The target is a bacterial peptidyl-prolyl cis-trans isomerase, or possibly one domain of it. Its site combines aromatic and aliphatic side chains with polar groups and loop backbone.

Target sequence: MVVPTTPAPTSMEVADLIKGTGTVLKTGDKFTAQYVLADYASHNDLQSSWSQGGFSATLSTGNLIAGWVKGLPGMKVGGRRELIIPPSLAYGAAGQSGIPGNDTLVFIVDLLKIG

Starting binder, a nanobody: EVQLQASGGGLVQAGGSLRLSCAASGRTFSIGAMAWFRQAPGKEREFVTAINLGTGSTSYTDSVKGRFTISRDNAKNTVYLEMNSLKPEDTAVYYCATRKFFLFTSTEEIENYGYWGQGTQVTVSS

Residues are numbered sequentially along each chain, not by an antibody scheme. All structures and binding changes here are computed predictions, not observations. Each design makes swaps in the template, the best binder so far.

Q: Binder Leu103, in CDR3, lies against target Tyr35, Phe55, Ile65, Trp68 and Phe107, while binder Thr105 hydrogen-bonds to the backbone of target Gly62 and Asn63. Is predicted binding stronger or weaker with Leu103Gly and Thr105Gly?

A: Weaker, and no reliable pose emerges. Glycine probably sacrifices packing and loosens the loop.

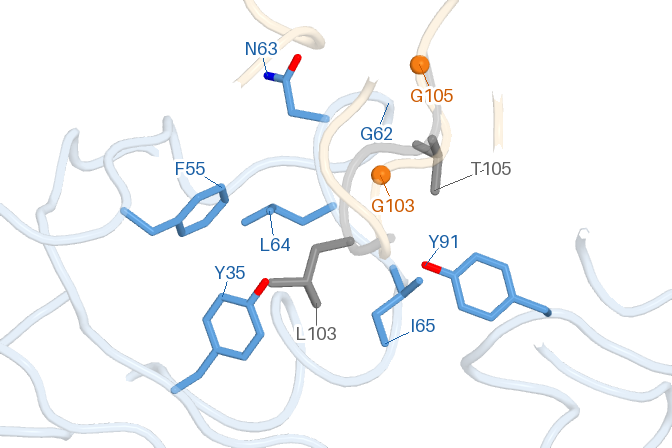
Leu103Gly and Thr105Gly near target Tyr35, Phe55 and Asn63, with old side chains gray, new ones orange and target residues blue. Only one of the repeated predictions is pictured each time, with dashes for its possible hydrogen bonds; the text counts only contacts that most of the models share.

Q: Binder Phe102 rests on target Gln47 and Ile99, and binder Tyr115 hydrogen-bonds to target Gln52. Is Phe102Leu with Tyr115Trp, both in CDR3, a gain or a loss?

A: Seemingly neither; the prediction is a wash, so the template stays. Leucine keeps the target Ile99 contact but loses Gln47, and tryptophan only grazes target Gln52. New hydrogen bonds from binder Ile31 and Lys100 may compensate.

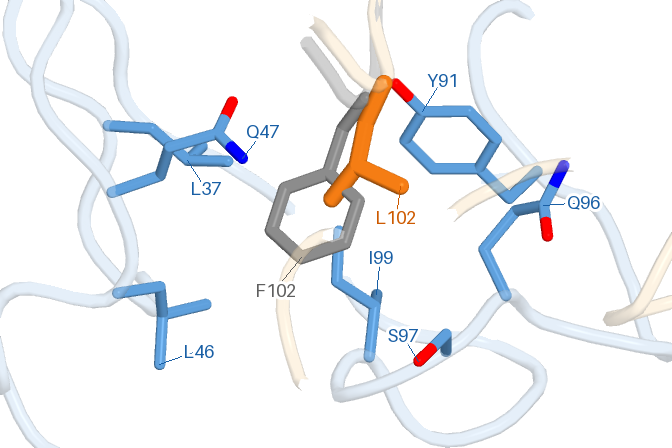
Phe102Leu near target Gln47, Tyr91 and Ile99.

Q: Binder Gly32, in CDR1, skims target Gln96, while binder Thr105 sits against target Leu64 and Ile65. What is the expected outcome of Gly32His with Thr105Trp?

A: Binding is likely impaired, and the pose is uncertain. Tryptophan may be too bulky for threonine's place along the target loop, though histidine could also contribute.

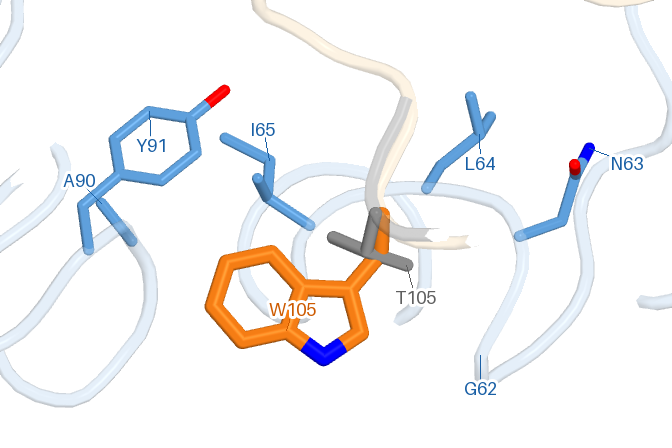
Thr105Trp near target Gly62, Asn63, Leu64 and Ile65.

Q: Binder Arg99, in CDR3, brushes target Gln96, and binder Leu103 occupies the aromatic pocket. Does Arg99His with Leu103Asp do anything to binding?

A: Yes, it weakens predicted binding. There is no dependable pose to inspect, but burying aspartate's charge among nonpolar rings would probably be costly.

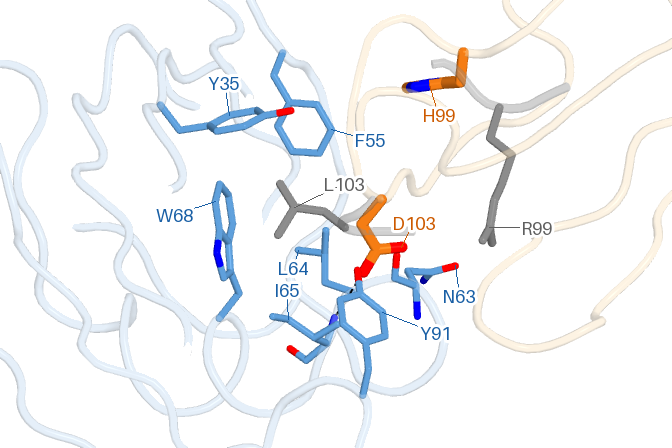
Leu103Asp and Arg99His, with target Tyr35, Phe55 and Trp68.

Q: Binder Gly32 hardly reaches target Gln96, while binder Phe101, in CDR3, contacts target Tyr35, Ser49, Gln52 and Phe55. Does Gly32Pro with Phe101Tyr compromise binding?

A: Yes, modelled binding suffers, and the binder cannot be placed reliably. Proline may distort CDR1, or tyrosine's hydroxyl may suit the site poorly.

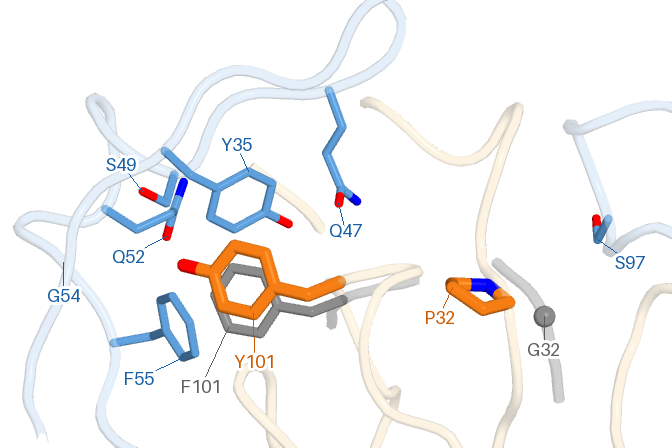
Phe101Tyr and Gly32Pro, with target Tyr35, Phe55 and Ser97.

Q: Binder Leu53, in CDR2, grazes target Ser97, and binder Leu103 meets target Trp68 and its nonpolar neighbours. Which word fits binding with Leu53Tyr and Leu103Glu: stronger or weaker?

A: Weaker, by prediction, with the contacts unresolved. Like aspartate, glutamate brings a charge that the pocket seems ill-equipped to satisfy.

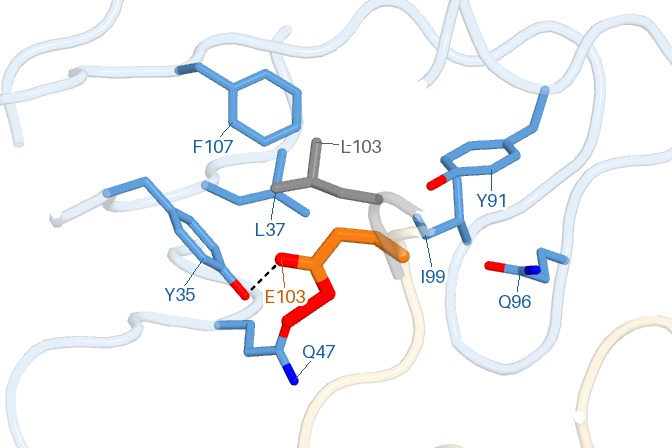
Leu103Glu near target Tyr35, Tyr91 and Phe107.

Q: Binder Leu53 just reaches target Ser97, and binder Phe101 leans on target Tyr35 and Phe55. Would you call Leu53Asp with Phe101Met a gain or a loss?

A: A predicted loss, without a trustworthy pose. Flexible methionine may replace a flat ring poorly, although the added charge could matter too.

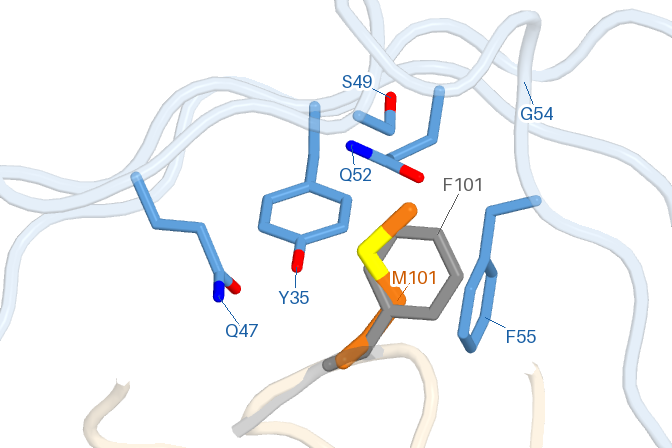
Phe101Met near target Tyr35, Gln52 and Phe55.

Q: Binder Phe102 touches target Gln47 and Ile99, and its backbone hydrogen-bonds to target Gln47 and Tyr91. Binder Ser106, in CDR3, skims target Gly62 and Asn63. How should Phe102Ile with Ser106Asn compare with the template?

A: Predicted binding improves, and this design becomes the template. Isoleucine packs against target Gln47, Tyr91, Gln96 and Ile99, and asparagine forms a backbone hydrogen bond with target Gly62. Binder Ile31 and Gly54 gain hydrogen bonds, while binder positions 100, 102 and 103 lose some. The branched side chain may fit better, but neither swap is tested alone.

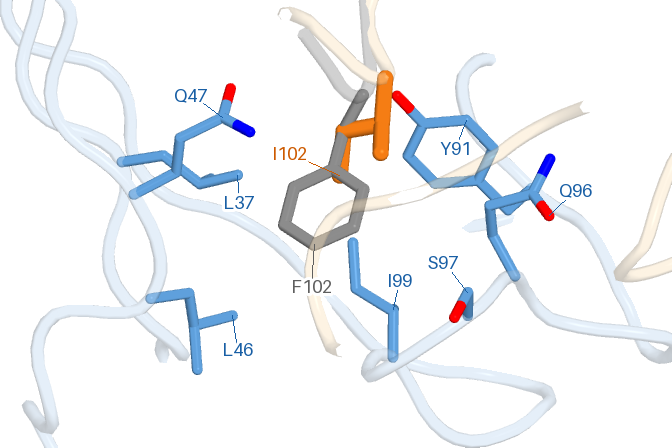
Phe102Ile near target Gln47, Tyr91, Gln96 and Ile99.

Q: Binder Leu103 sits in the aromatic pocket, and binder Asn106 bonds to target Gly62. Does Leu103Val with Asn106Asp change binding at all?

A: Not really; it is computed to be about neutral, and the template stays. Valine keeps the aromatic contacts, packing against target Leu64 in place of Ile65. Aspartate preserves the bond to target Gly62, presumably because it uses only backbone atoms.

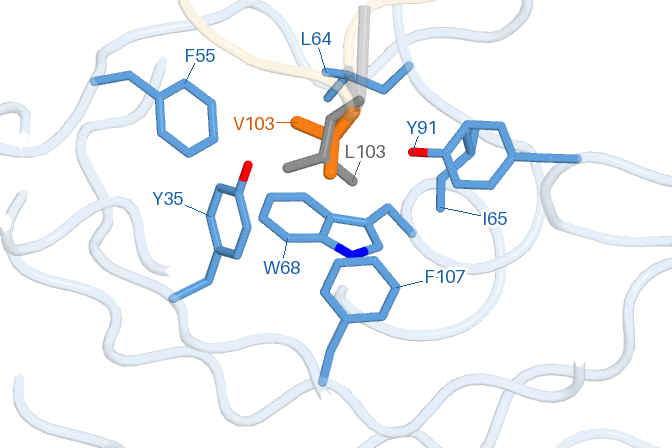
Leu103Val near target Phe55, Leu64 and Trp68.

Q: Binder Phe101 and Leu103 both touch target Tyr35 and Phe55, and the leucine's backbone pairs with target Ile65. Is binding compromised by Phe101Asp with Leu103Pro?

A: Yes, severely in the prediction, and no convincing pose remains. Aspartate replaces a ring with a charge, and proline lacks a backbone NH, so both packing and hydrogen bonding may suffer.

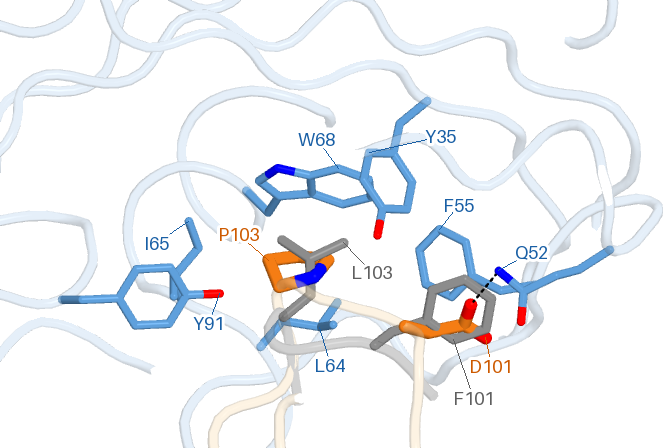
Leu103Pro and Phe101Asp near target Tyr35, Phe55 and Ile65.

Q: The backbone of binder Gly54, in CDR2, hydrogen-bonds to target Gln96, while binder Thr105 bonds to target Gly62 and Asn63. Do Gly54Leu and Thr105Ser make binding stronger or weaker?

A: Weaker, as modelled, with the pose unsettled. Serine keeps the hydroxyl but lacks threonine's methyl, which may support packing against target Leu64 and Ile65. Alternatively, leucine may fit poorly in CDR2.

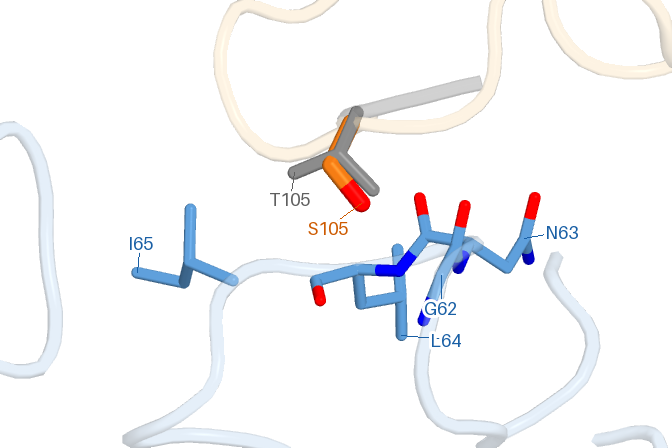
Thr105Ser near target Gly62, Asn63, Leu64 and Ile65.

Q: Binder Leu53 now brushes target Gln96, the hydrogen-bond partner of binder Gly54. Is Leu53Trp with Gly54Val a gain or a loss?

A: A predicted gain, and both swaps enter the template. Valine packs against target Gln96, while tryptophan only skims target Ser97. Binder positions 52 and 54 lose their hydrogen bonds to that glutamine, and binder Phe104 leaves target Asn63. Added packing may outweigh these losses, but the contacts give no clear explanation.

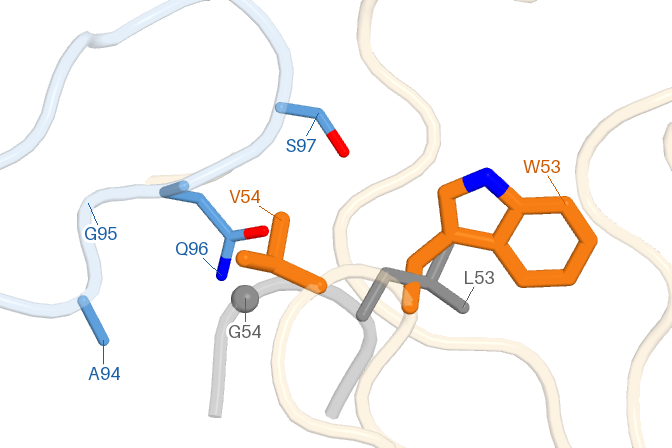
Gly54Val and Leu53Trp near target Gln96 and Ser97.

Q: Binder Gly32 lightly touches target Gln96 and Ser97, and binder Arg99 grazes the same glutamine. What outcome is expected from Gly32Tyr with Arg99Tyr?

A: Predicted binding improves greatly, making this the template. Binder Tyr32 hydrogen-bonds to target Gln47, lies against target Gln96 and Ser97, and bonds to that Gln96 through its backbone. Binder Tyr99 makes no lasting contact. The ring and hydroxyl at position 32 are the likelier cause, though an indirect effect from position 99 remains possible.

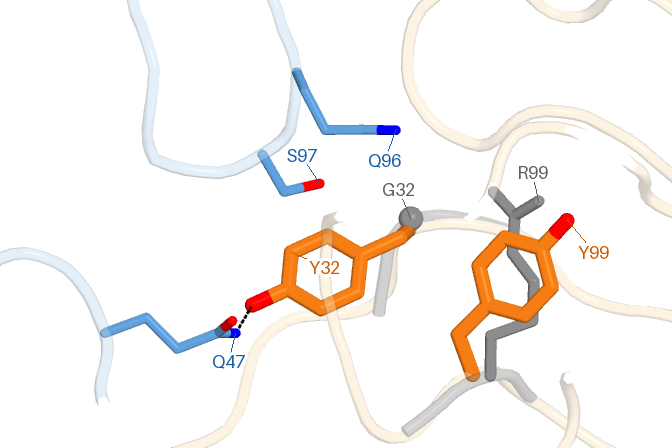
Gly32Tyr and Arg99Tyr, with target Gln47, Gln96 and Ser97.

Q: Binder Trp53 skims target Ser97, and binder Phe101 nestles against target Tyr35, Ser49, Gln52, Gly54 and Phe55. Does Trp53Tyr with Phe101Tyr affect binding?

A: Yes, it sharply weakens predicted binding. Binder Tyr53 has no stable contact, and binder Tyr101 loses target Gly54 but keeps the rest. These small changes hardly explain the drop; a poorly accommodated hydroxyl at position 101 is one possibility.

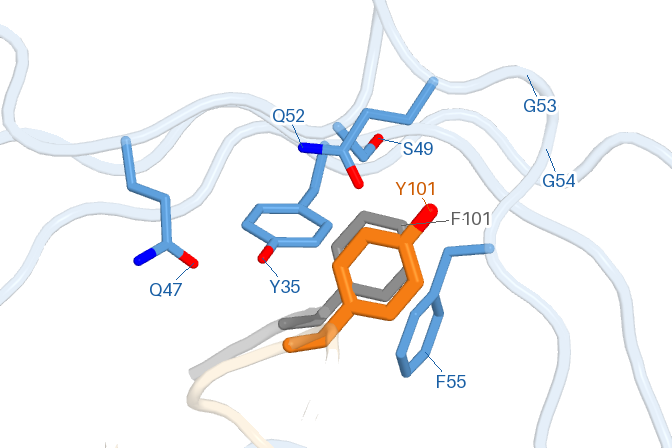
Phe101Tyr near target Tyr35, Gly54 and Phe55.

Q: Binder Tyr32 links target Gln47, Gln96 and Ser97, while binder Leu103 fills the aromatic pocket. Does Tyr32Met with Leu103Val compromise binding?

A: Yes, computed binding is much weaker. Methionine retains only packing against target Gln96, while valine keeps the aromatic contacts. Since valine is tolerated in an earlier design, losing tyrosine's ring and hydrogen bonds is the likelier cause.

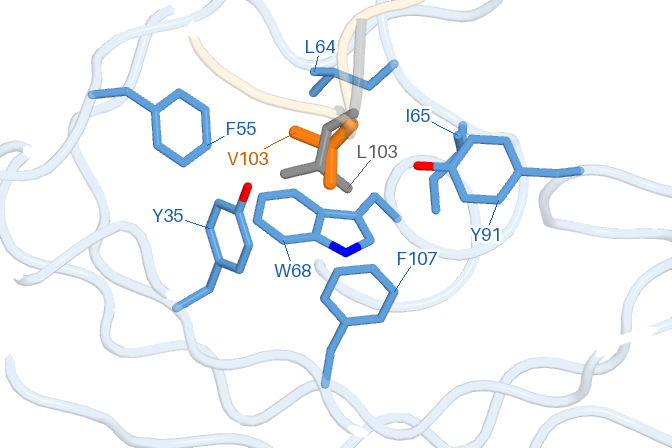
Leu103Val near target Tyr35, Leu64 and Phe107.

Q: Binder Phe101 adjoins target Tyr35 and Phe55, and binder Thr105 hydrogen-bonds to the backbone of target Gly62, Asn63 and Leu64. Is binding stronger or weaker with Phe101Tyr and Thr105His?

A: Far weaker in the prediction, with no reliable pose. Histidine probably cannot reproduce threonine's close backbone bonds, and tyrosine may add its own penalty.

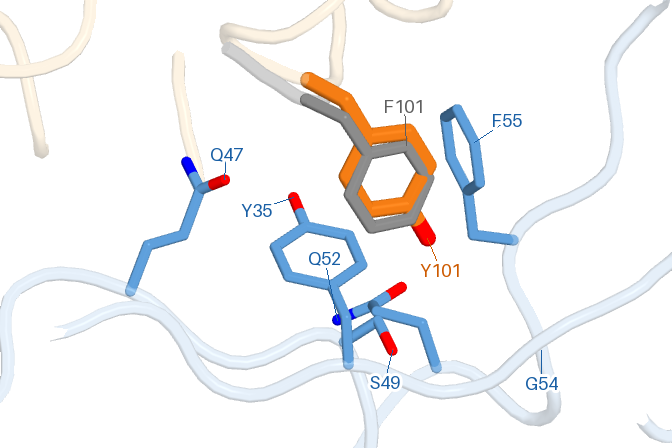
Phe101Tyr near target Tyr35, Ser49 and Gln52.

The best design overall carries Gly32Tyr, Leu53Trp, Gly54Val, Arg99Tyr, Phe102Ile and Ser106Asn. It is predicted to bind far better than the starting nanobody, and its interface is modelled with confidence.

Final sequence: EVQLQASGGGLVQAGGSLRLSCAASGRTFSIYAMAWFRQAPGKEREFVTAINWVTGSTSYTDSVKGRFTISRDNAKNTVYLEMNSLKPEDTAVYYCATYKFILFTNTEEIENYGYWGQGTQVTVSS

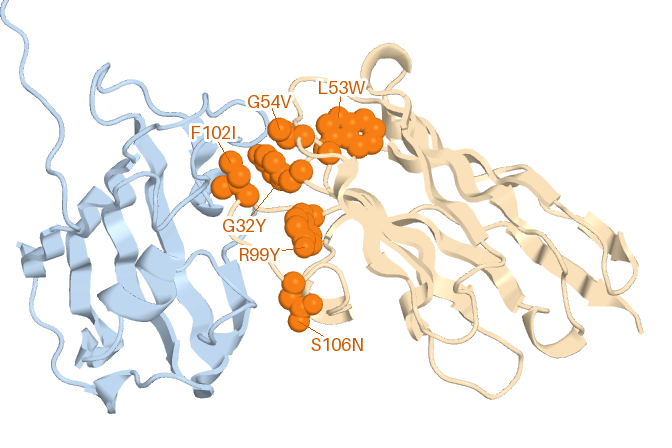
The whole final complex, with the target pale blue, the binder pale orange and side chains that differ from the start as orange spheres.

The predictions favor a hydrophobic CDR3 core: binder Phe101 against target Tyr35 and Phe55, Ile102 against target Tyr91 and Ile99, Leu103 in the aromatic pocket, and the untested Phe104 against target Phe55, Ala57 and Leu64. Valine also appears acceptable at binder position 103. Beside this core, they favor small, hydroxyl-bearing threonine at binder position 105, bonding to the target's loop backbone, while position 106 accepts asparagine or aspartate.

Outside CDR3, the predictions favor tyrosine at binder position 32, bridging target Gln47 and the Gln96 loop, and binder Trp53 with Val54 beside that loop. They disfavor designs with charge, glycine or proline at binder position 103, and every tested replacement of binder Phe101, Thr105 or Tyr32. Because all swaps come in pairs, these individual preferences remain inferences.